Client: The target is 7457_t:CDS:1 from Dentiscutata erythropus: MTTLTFNDRVNTAVSIVTEQYPDAKLYESDAKATGGPTTDPDKINEMTVKFQNVNNSTVIIKEISPGKFGKPELVDAPLLEDVVIQWPMDLSRANQLKEAAGFKEPYTTVNLRNPLGPQKGNPLLIFGNGSSQFVFVDTVTGKVTTGN

The starting minibinder is: MKTIRELLKDFKVVFLEYDKKYVYVILPDGTELKMPLKEFKKIFPKPGRPTDEQIDKLADYLEKQLQ

Consultant: Every structure and binding outcome here is computed; none is measured.

Client: What do p.Leu16Ile and p.Asp19Glu do together?

Consultant: Binder Leu16 rests against target Leu80 and Leu116, while Asp19 grazes target Val75. The calculation disfavors the pair. No reliable binding arrangement emerges, and neither substitution can be singled out.

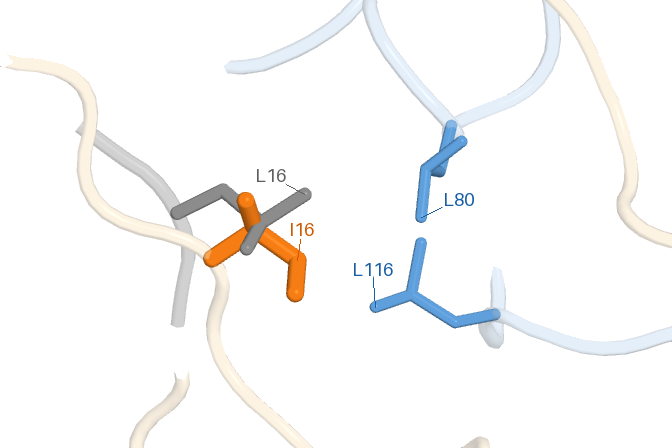
Substitution p.Leu16Ile near target Leu80 and Leu116, with the old side chain gray, the new orange and target residues blue. The close-ups each come from a single predicted structure, whose polar contacts are dashed; the text goes by what most predictions agree on, which may be fewer bonds.

Client: And p.Leu16Trp with p.Pro28Ala?

Consultant: Leu16 has those same leucine partners, and Pro28's backbone hydrogen-bonds to target Ser132. This design is predicted to be deleterious. Its placement is too uncertain to read contacts from, so the cause stays open.

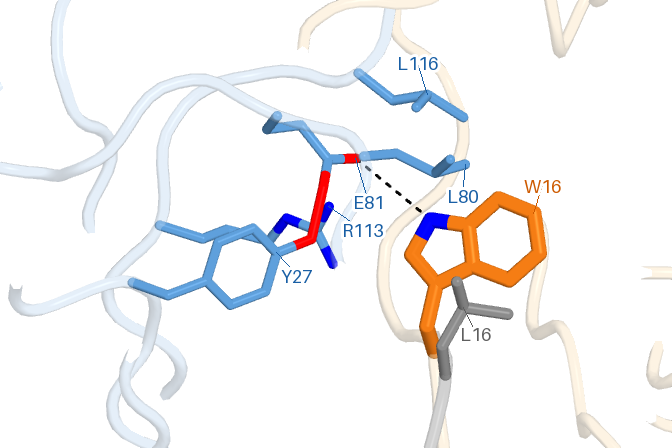
Substitution p.Leu16Trp near target Leu80 and Leu116.

Client: What about p.Leu37Ile?

Consultant: Leu37, in the binder's second helix, only skims target Val75, Asp76 and Ala77. The change is predicted to be beneficial and becomes the current lead. Isoleucine settles against Ala77, perhaps because branching nearer the backbone puts its bulk within reach.

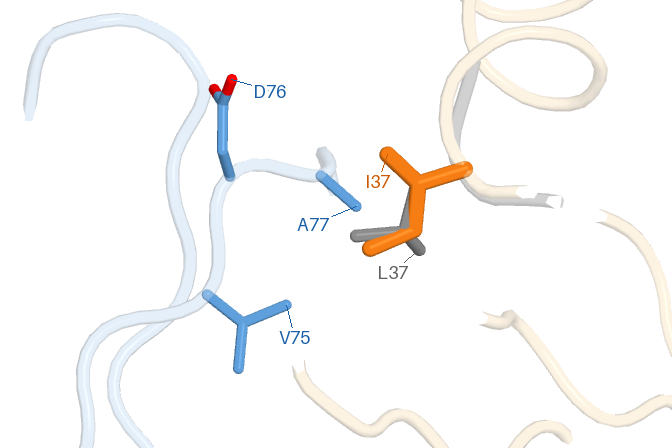
Substitution p.Leu37Ile with target Val75, Asp76 and Ala77.

Client: How does p.Val14Met compare with that lead?

Consultant: Val14, in a binder loop, hydrogen-bonds through its backbone to target Arg113. Methionine is disfavored by the calculation. It keeps that bond and reaches target Leu116, while binder Arg49 loses touch with target Gly117. These contacts offer no clear explanation.

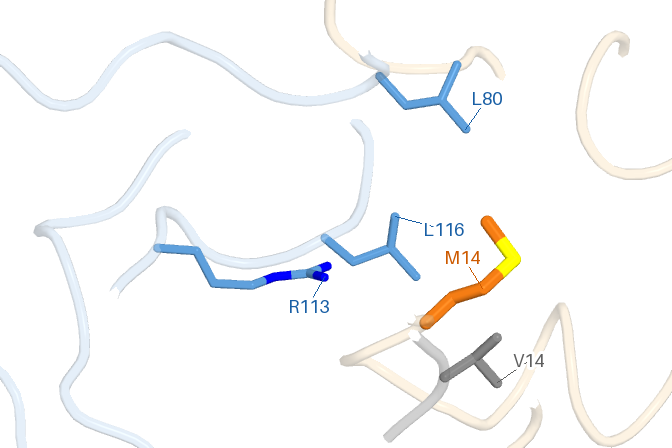
Substitution p.Val14Met with target Leu80, Arg113 and Leu116.

Client: What happens with p.Phe15Arg?

Consultant: Phe15, on the binder's first strand, lies against target Asn111, Arg113 and Phe134. The predicted effect is neutral, so the lead stands. Arginine trades those contacts for a salt bridge to target Asp30, which plausibly offsets the lost aromatic packing.

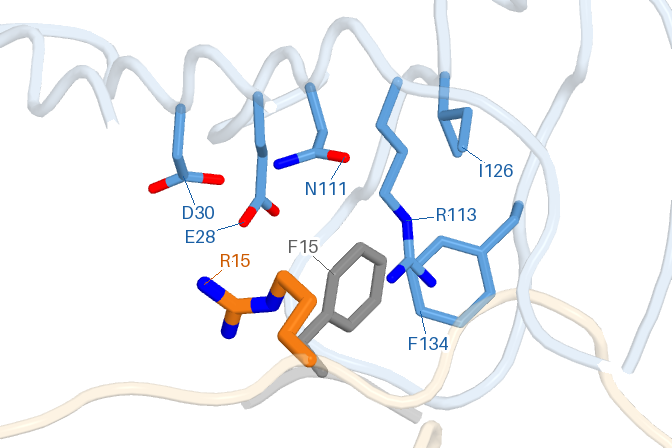
Substitution p.Phe15Arg with target Asp30, Asn111, Arg113 and Phe134.

Client: Take p.Leu16Met together with p.Tyr18Trp.

Consultant: Leu16 touches target Leu80. Tyr18 meets target Lys50, Val75, Ala77 and Leu79, and hydrogen-bonds to the backbone of Pro78. The combination is disfavored by the calculation. Methionine retains Leu80, but tryptophan keeps only Lys50 and Leu79. Losing tyrosine's hydrogen bond may matter, though the two effects cannot be separated.

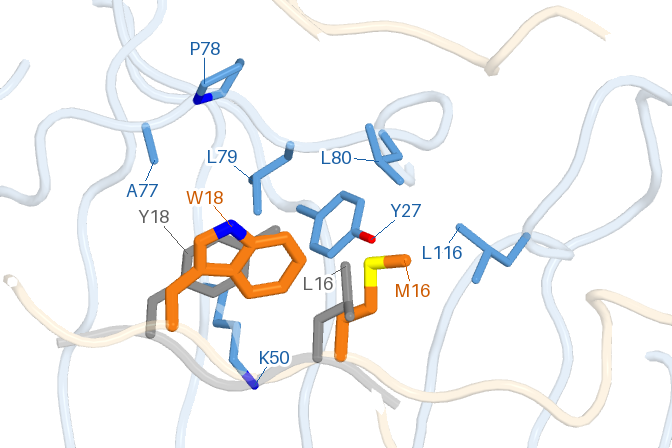
Substitutions p.Leu16Met and p.Tyr18Trp with target Lys50, Pro78, Leu79 and Leu80.

Client: And p.Val13Ser?

Consultant: Val13 sits in a binder loop against target Phe134. The calculation strongly favors serine, making this the current lead. The Phe134 contact remains, and the neighbors gain: binder Lys12 forms a backbone-to-backbone hydrogen bond with target Leu116, Val14 leans on that leucine, and Leu16's backbone bonds to target Lys50. A smaller, unbranched residue probably lets the whole segment seat more closely.

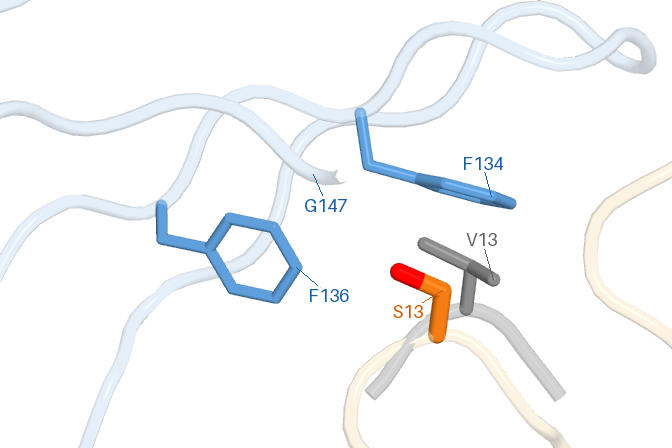
Substitution p.Val13Ser with target Phe134, Phe136 and Gly147.

Client: What does p.Pro47Gly do?

Consultant: The binder's Pro47 ring contacts target Gln52, Asn56 and Pro78. Glycine is predicted to be neutral and is not kept. It gives up the ring contacts and takes over a backbone hydrogen bond to Asn56 from binder Pro45, while binder Lys46 and Pro50 reach target Asn56 and Leu80, respectively. The exchanges seem to balance.

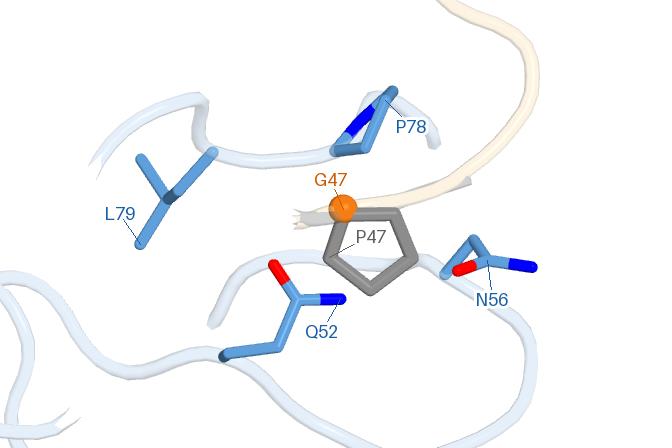
Substitution p.Pro47Gly with target Gln52, Asn56 and Pro78.

Client: How about p.Ile55Lys?

Consultant: Ile55, in the binder's third helix, covers target Pro118. Lysine is predicted to be strongly deleterious. It hardly reaches Pro118, and the contacts that arrived with Ser13 disappear, despite new bonds to target Arg113 and Asn148. A charged side chain is likely a poor partner for that nonpolar ring.

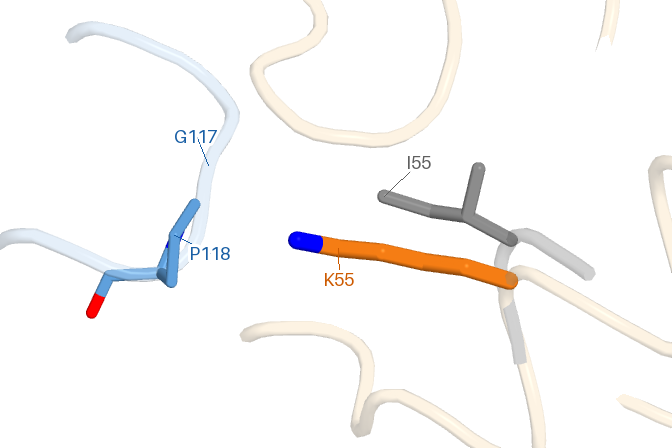
Substitution p.Ile55Lys with target Gly117 and Pro118.

Client: And p.Pro28Asn?

Consultant: In the current lead, Pro28 merely brushes target Ser131, Ser132 and Phe134. The calculation disfavors asparagine, even though its backbone bonds to that of Ser132. The contacts do not explain this; proline's rigidity may help shape the binder loop.

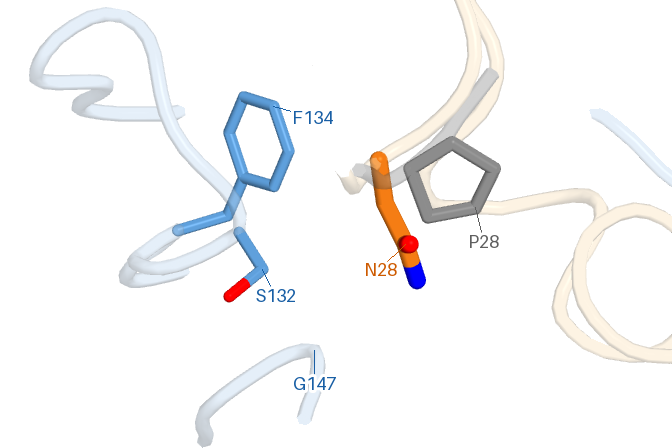
Substitution p.Pro28Asn with target Ser132, Phe134 and Gly147.

Client: What follows from p.Tyr18Lys?

Consultant: Tyr18 spans target Lys50, Val75, Ala77 and Leu79 and bonds to Pro78's backbone. Its replacement is strongly disfavored by the calculation. Lysine retains only Ala77, and binder Leu16 loses its bond to Lys50. The site appears to need both tyrosine's flat ring and its hydroxyl.

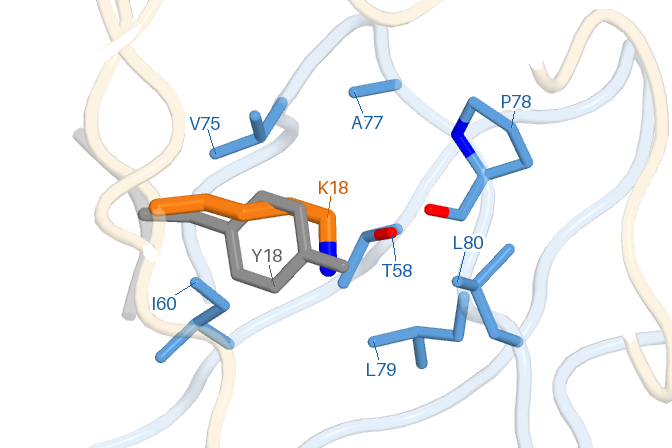
Substitution p.Tyr18Lys with target Val75, Ala77, Pro78 and Leu79.

Client: Consider p.Val14Lys with p.Pro45His.

Consultant: Val14 touches target Leu116 and bonds through its backbone to Arg113; Pro45's backbone bonds to target Asn56. Together the substitutions are predicted to be strongly deleterious. Histidine preserves its bond, but lysine swaps valine's contacts for a salt bridge to target Asp30, and the backbone bonds of binder Lys12 to Leu116 and Leu16 to Lys50 vanish. That segment may be pulled out of place, although neither substitution is isolated.

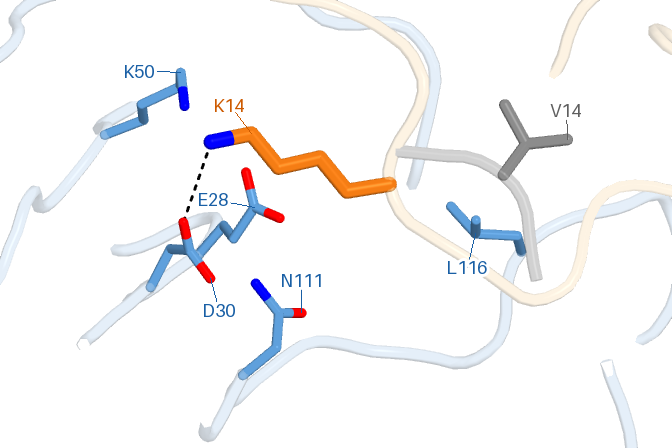
Substitution p.Val14Lys with target Asp30, Lys50 and Leu116.

Client: What about p.Phe44Tyr?

Consultant: Phe44, in a binder loop, presses against target Leu80. The calculation strongly disfavors tyrosine. Leu80 stays in contact and new backbone bonds form elsewhere, but the contacts gained with Ser13 are lost. The added hydroxyl may be hard to accommodate in these nonpolar surroundings.

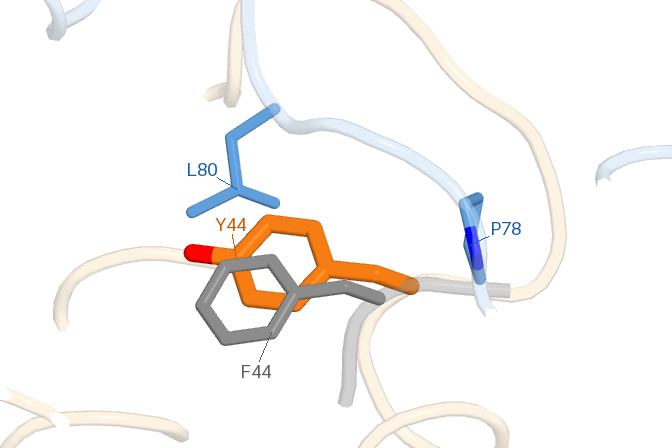
Substitution p.Phe44Tyr with target Pro78 and Leu80.

Client: And p.Leu16Arg by itself?

Consultant: Leu16 contacts target Leu80, and its backbone bonds to Lys50. A strongly deleterious effect is predicted. Arginine touches target Leu80 and Leu116 and forms a salt bridge with Glu81, yet the Lys50 bond goes, as does binder Lys12's bond to Leu116. Leucine's shape seems to seat the strand better.

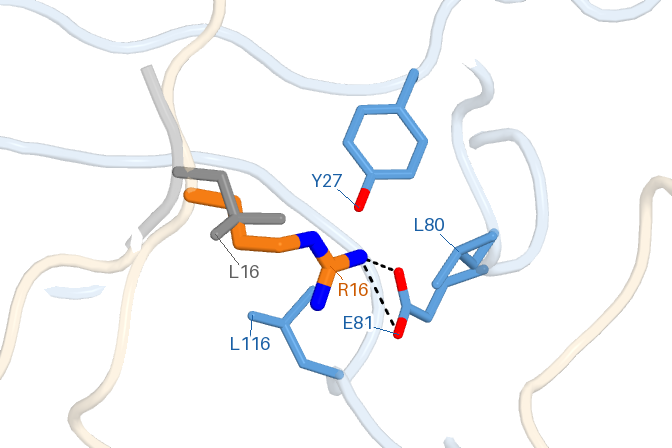
Substitution p.Leu16Arg with target Leu80, Glu81 and Leu116.

Client: How does p.Phe40His fare?

Consultant: Phe40, on the binder's second helix, lies over target Pro78 and Leu80. Histidine is disfavored by the calculation. It makes only faint contact with either, and binder Tyr18 loses its bond to Pro78. The smaller, more polar ring probably covers this hydrophobic patch less well.

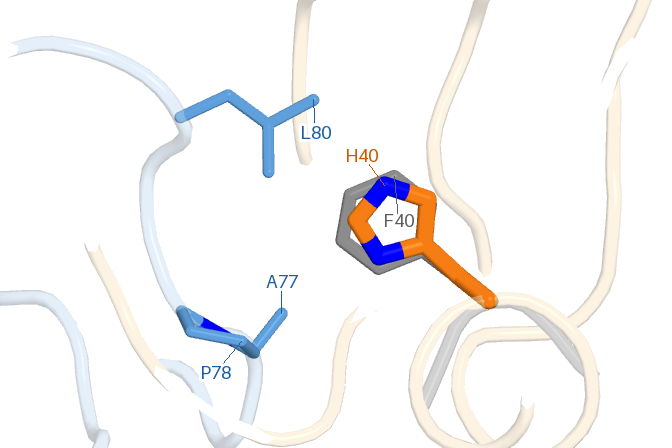
Substitution p.Phe40His with target Ala77, Pro78 and Leu80.

Client: What about p.Phe11Met with p.Pro47Ala?

Consultant: Phe11 meets target Leu116 and Gly117; Pro47 meets target Gln52, Asn56 and Pro78. The pair is predicted to be beneficial and becomes the current lead. Methionine keeps Leu116, while alanine keeps Gln52 and takes over the Asn56 backbone bond from binder Pro45. Unlike glycine, alanine may combine that bond with useful side-chain packing, but the gain could come from either substitution.

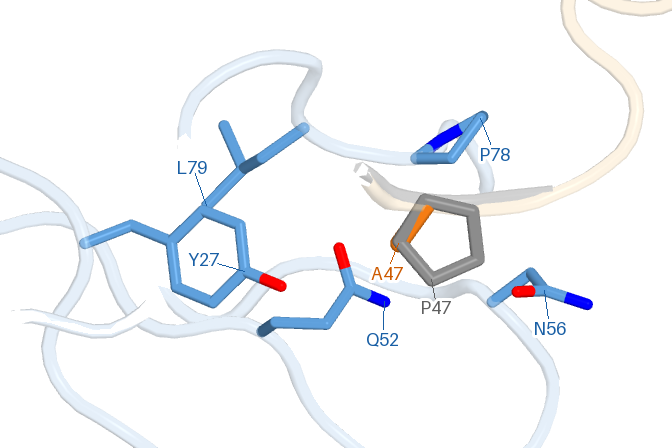
Substitution p.Pro47Ala with target Gln52, Asn56 and Pro78.

Client: And p.Arg49Phe with p.Pro50Val?

Consultant: Arg49 forms a salt bridge with target Asp82 and touches Lys120; Pro50 rests on target Leu80 and Gly117. This design is strongly disfavored by the calculation. Valine keeps proline's partners, and phenylalanine lies against target Glu81, Asp82 and Lys120 with no charge to pair. The missing salt bridge is a plausible cause, though removing proline may also loosen the loop.

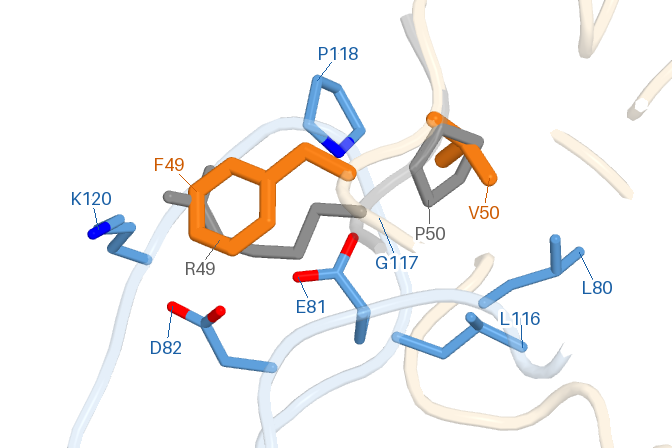
Substitutions p.Arg49Phe and p.Pro50Val with target Leu80, Asp82, Gly117 and Lys120.

Client: What does p.Phe44Tyr do in the current lead?

Consultant: Phe44 still adjoins target Leu80. Tyrosine is predicted to be deleterious here too, though less severely. It retains Leu80, but binder Leu16 loses its bond to target Lys50 and binder Lys41 stops resting against target Asp76. Again the hydroxyl seems to disturb the wider fit.

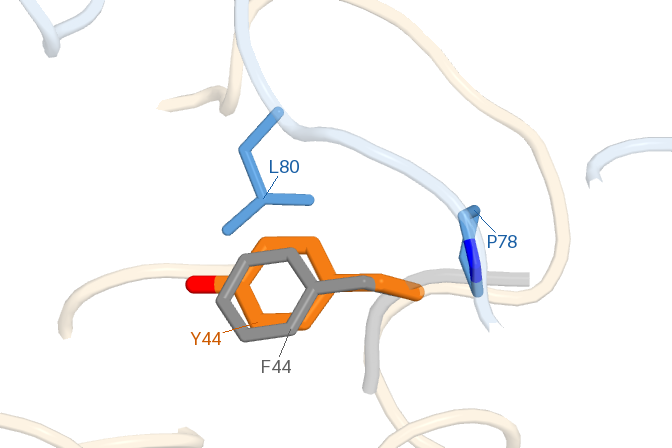
Substitution p.Phe44Tyr with target Pro78 and Leu80.

Client: And p.Leu16Tyr?

Consultant: Leu16 still touches target Leu80 and bonds to Lys50. The calculation strongly disfavors the change. Tyrosine contacts target Leu80 and Leu116, but the Lys50 bond disappears, along with binder Lys12's bond to Leu116 and Asp10's hold on target Asn148. As with arginine, a larger side chain probably displaces the strand.

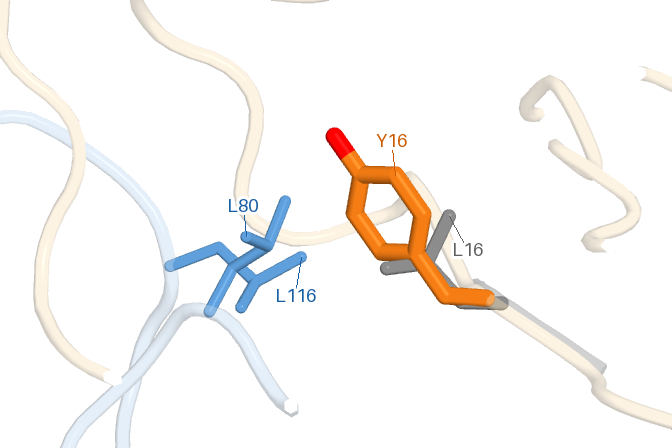
Substitution p.Leu16Tyr with target Leu80 and Leu116.

Client: Which design comes out best overall?

Consultant: The one carrying p.Phe11Met, p.Val13Ser, p.Leu37Ile and p.Pro47Ala, which the calculation strongly favors over the start, with a confidently modelled interface: MKTIRELLKDMKSVFLEYDKKYVYVILPDGTELKMPIKEFKKIFPKAGRPTDEQIDKLADYLEKQLQ

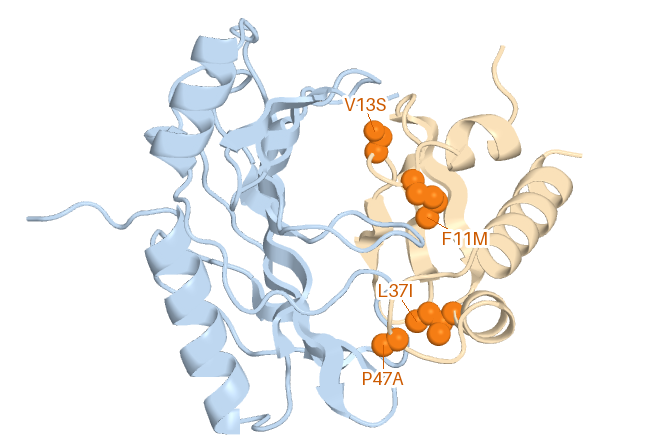
The final complex, with the target pale blue, the binder pale orange and side chains that differ from the start as orange spheres.

Client: What does this target want from a binder?

Consultant: The predictions favor nonpolar cover for the target's Ala77 to Leu80 stretch, from binder Leu16, Ile37, Phe40 and Phe44, with Tyr18 supplying both a ring and a hydrogen bond. They favor hydrophobic Ile55 over target Pro118, and keeping Arg49 opposite target Asp82, together with Pro50. Small Ser13 beside Val14 appears to support backbone bonding to target Leu116 and Lys50. Position 15 accepts phenylalanine or arginine, and position 47 tolerates small residues, with alanine favored in combination with Met11.

They argue against larger residues at 14 or 16, lysine at 18 or 55, more polar rings at 40 or 44, and asparagine at 28. A new salt bridge is not enough to improve predicted binding when existing packing or backbone bonds are given up for it.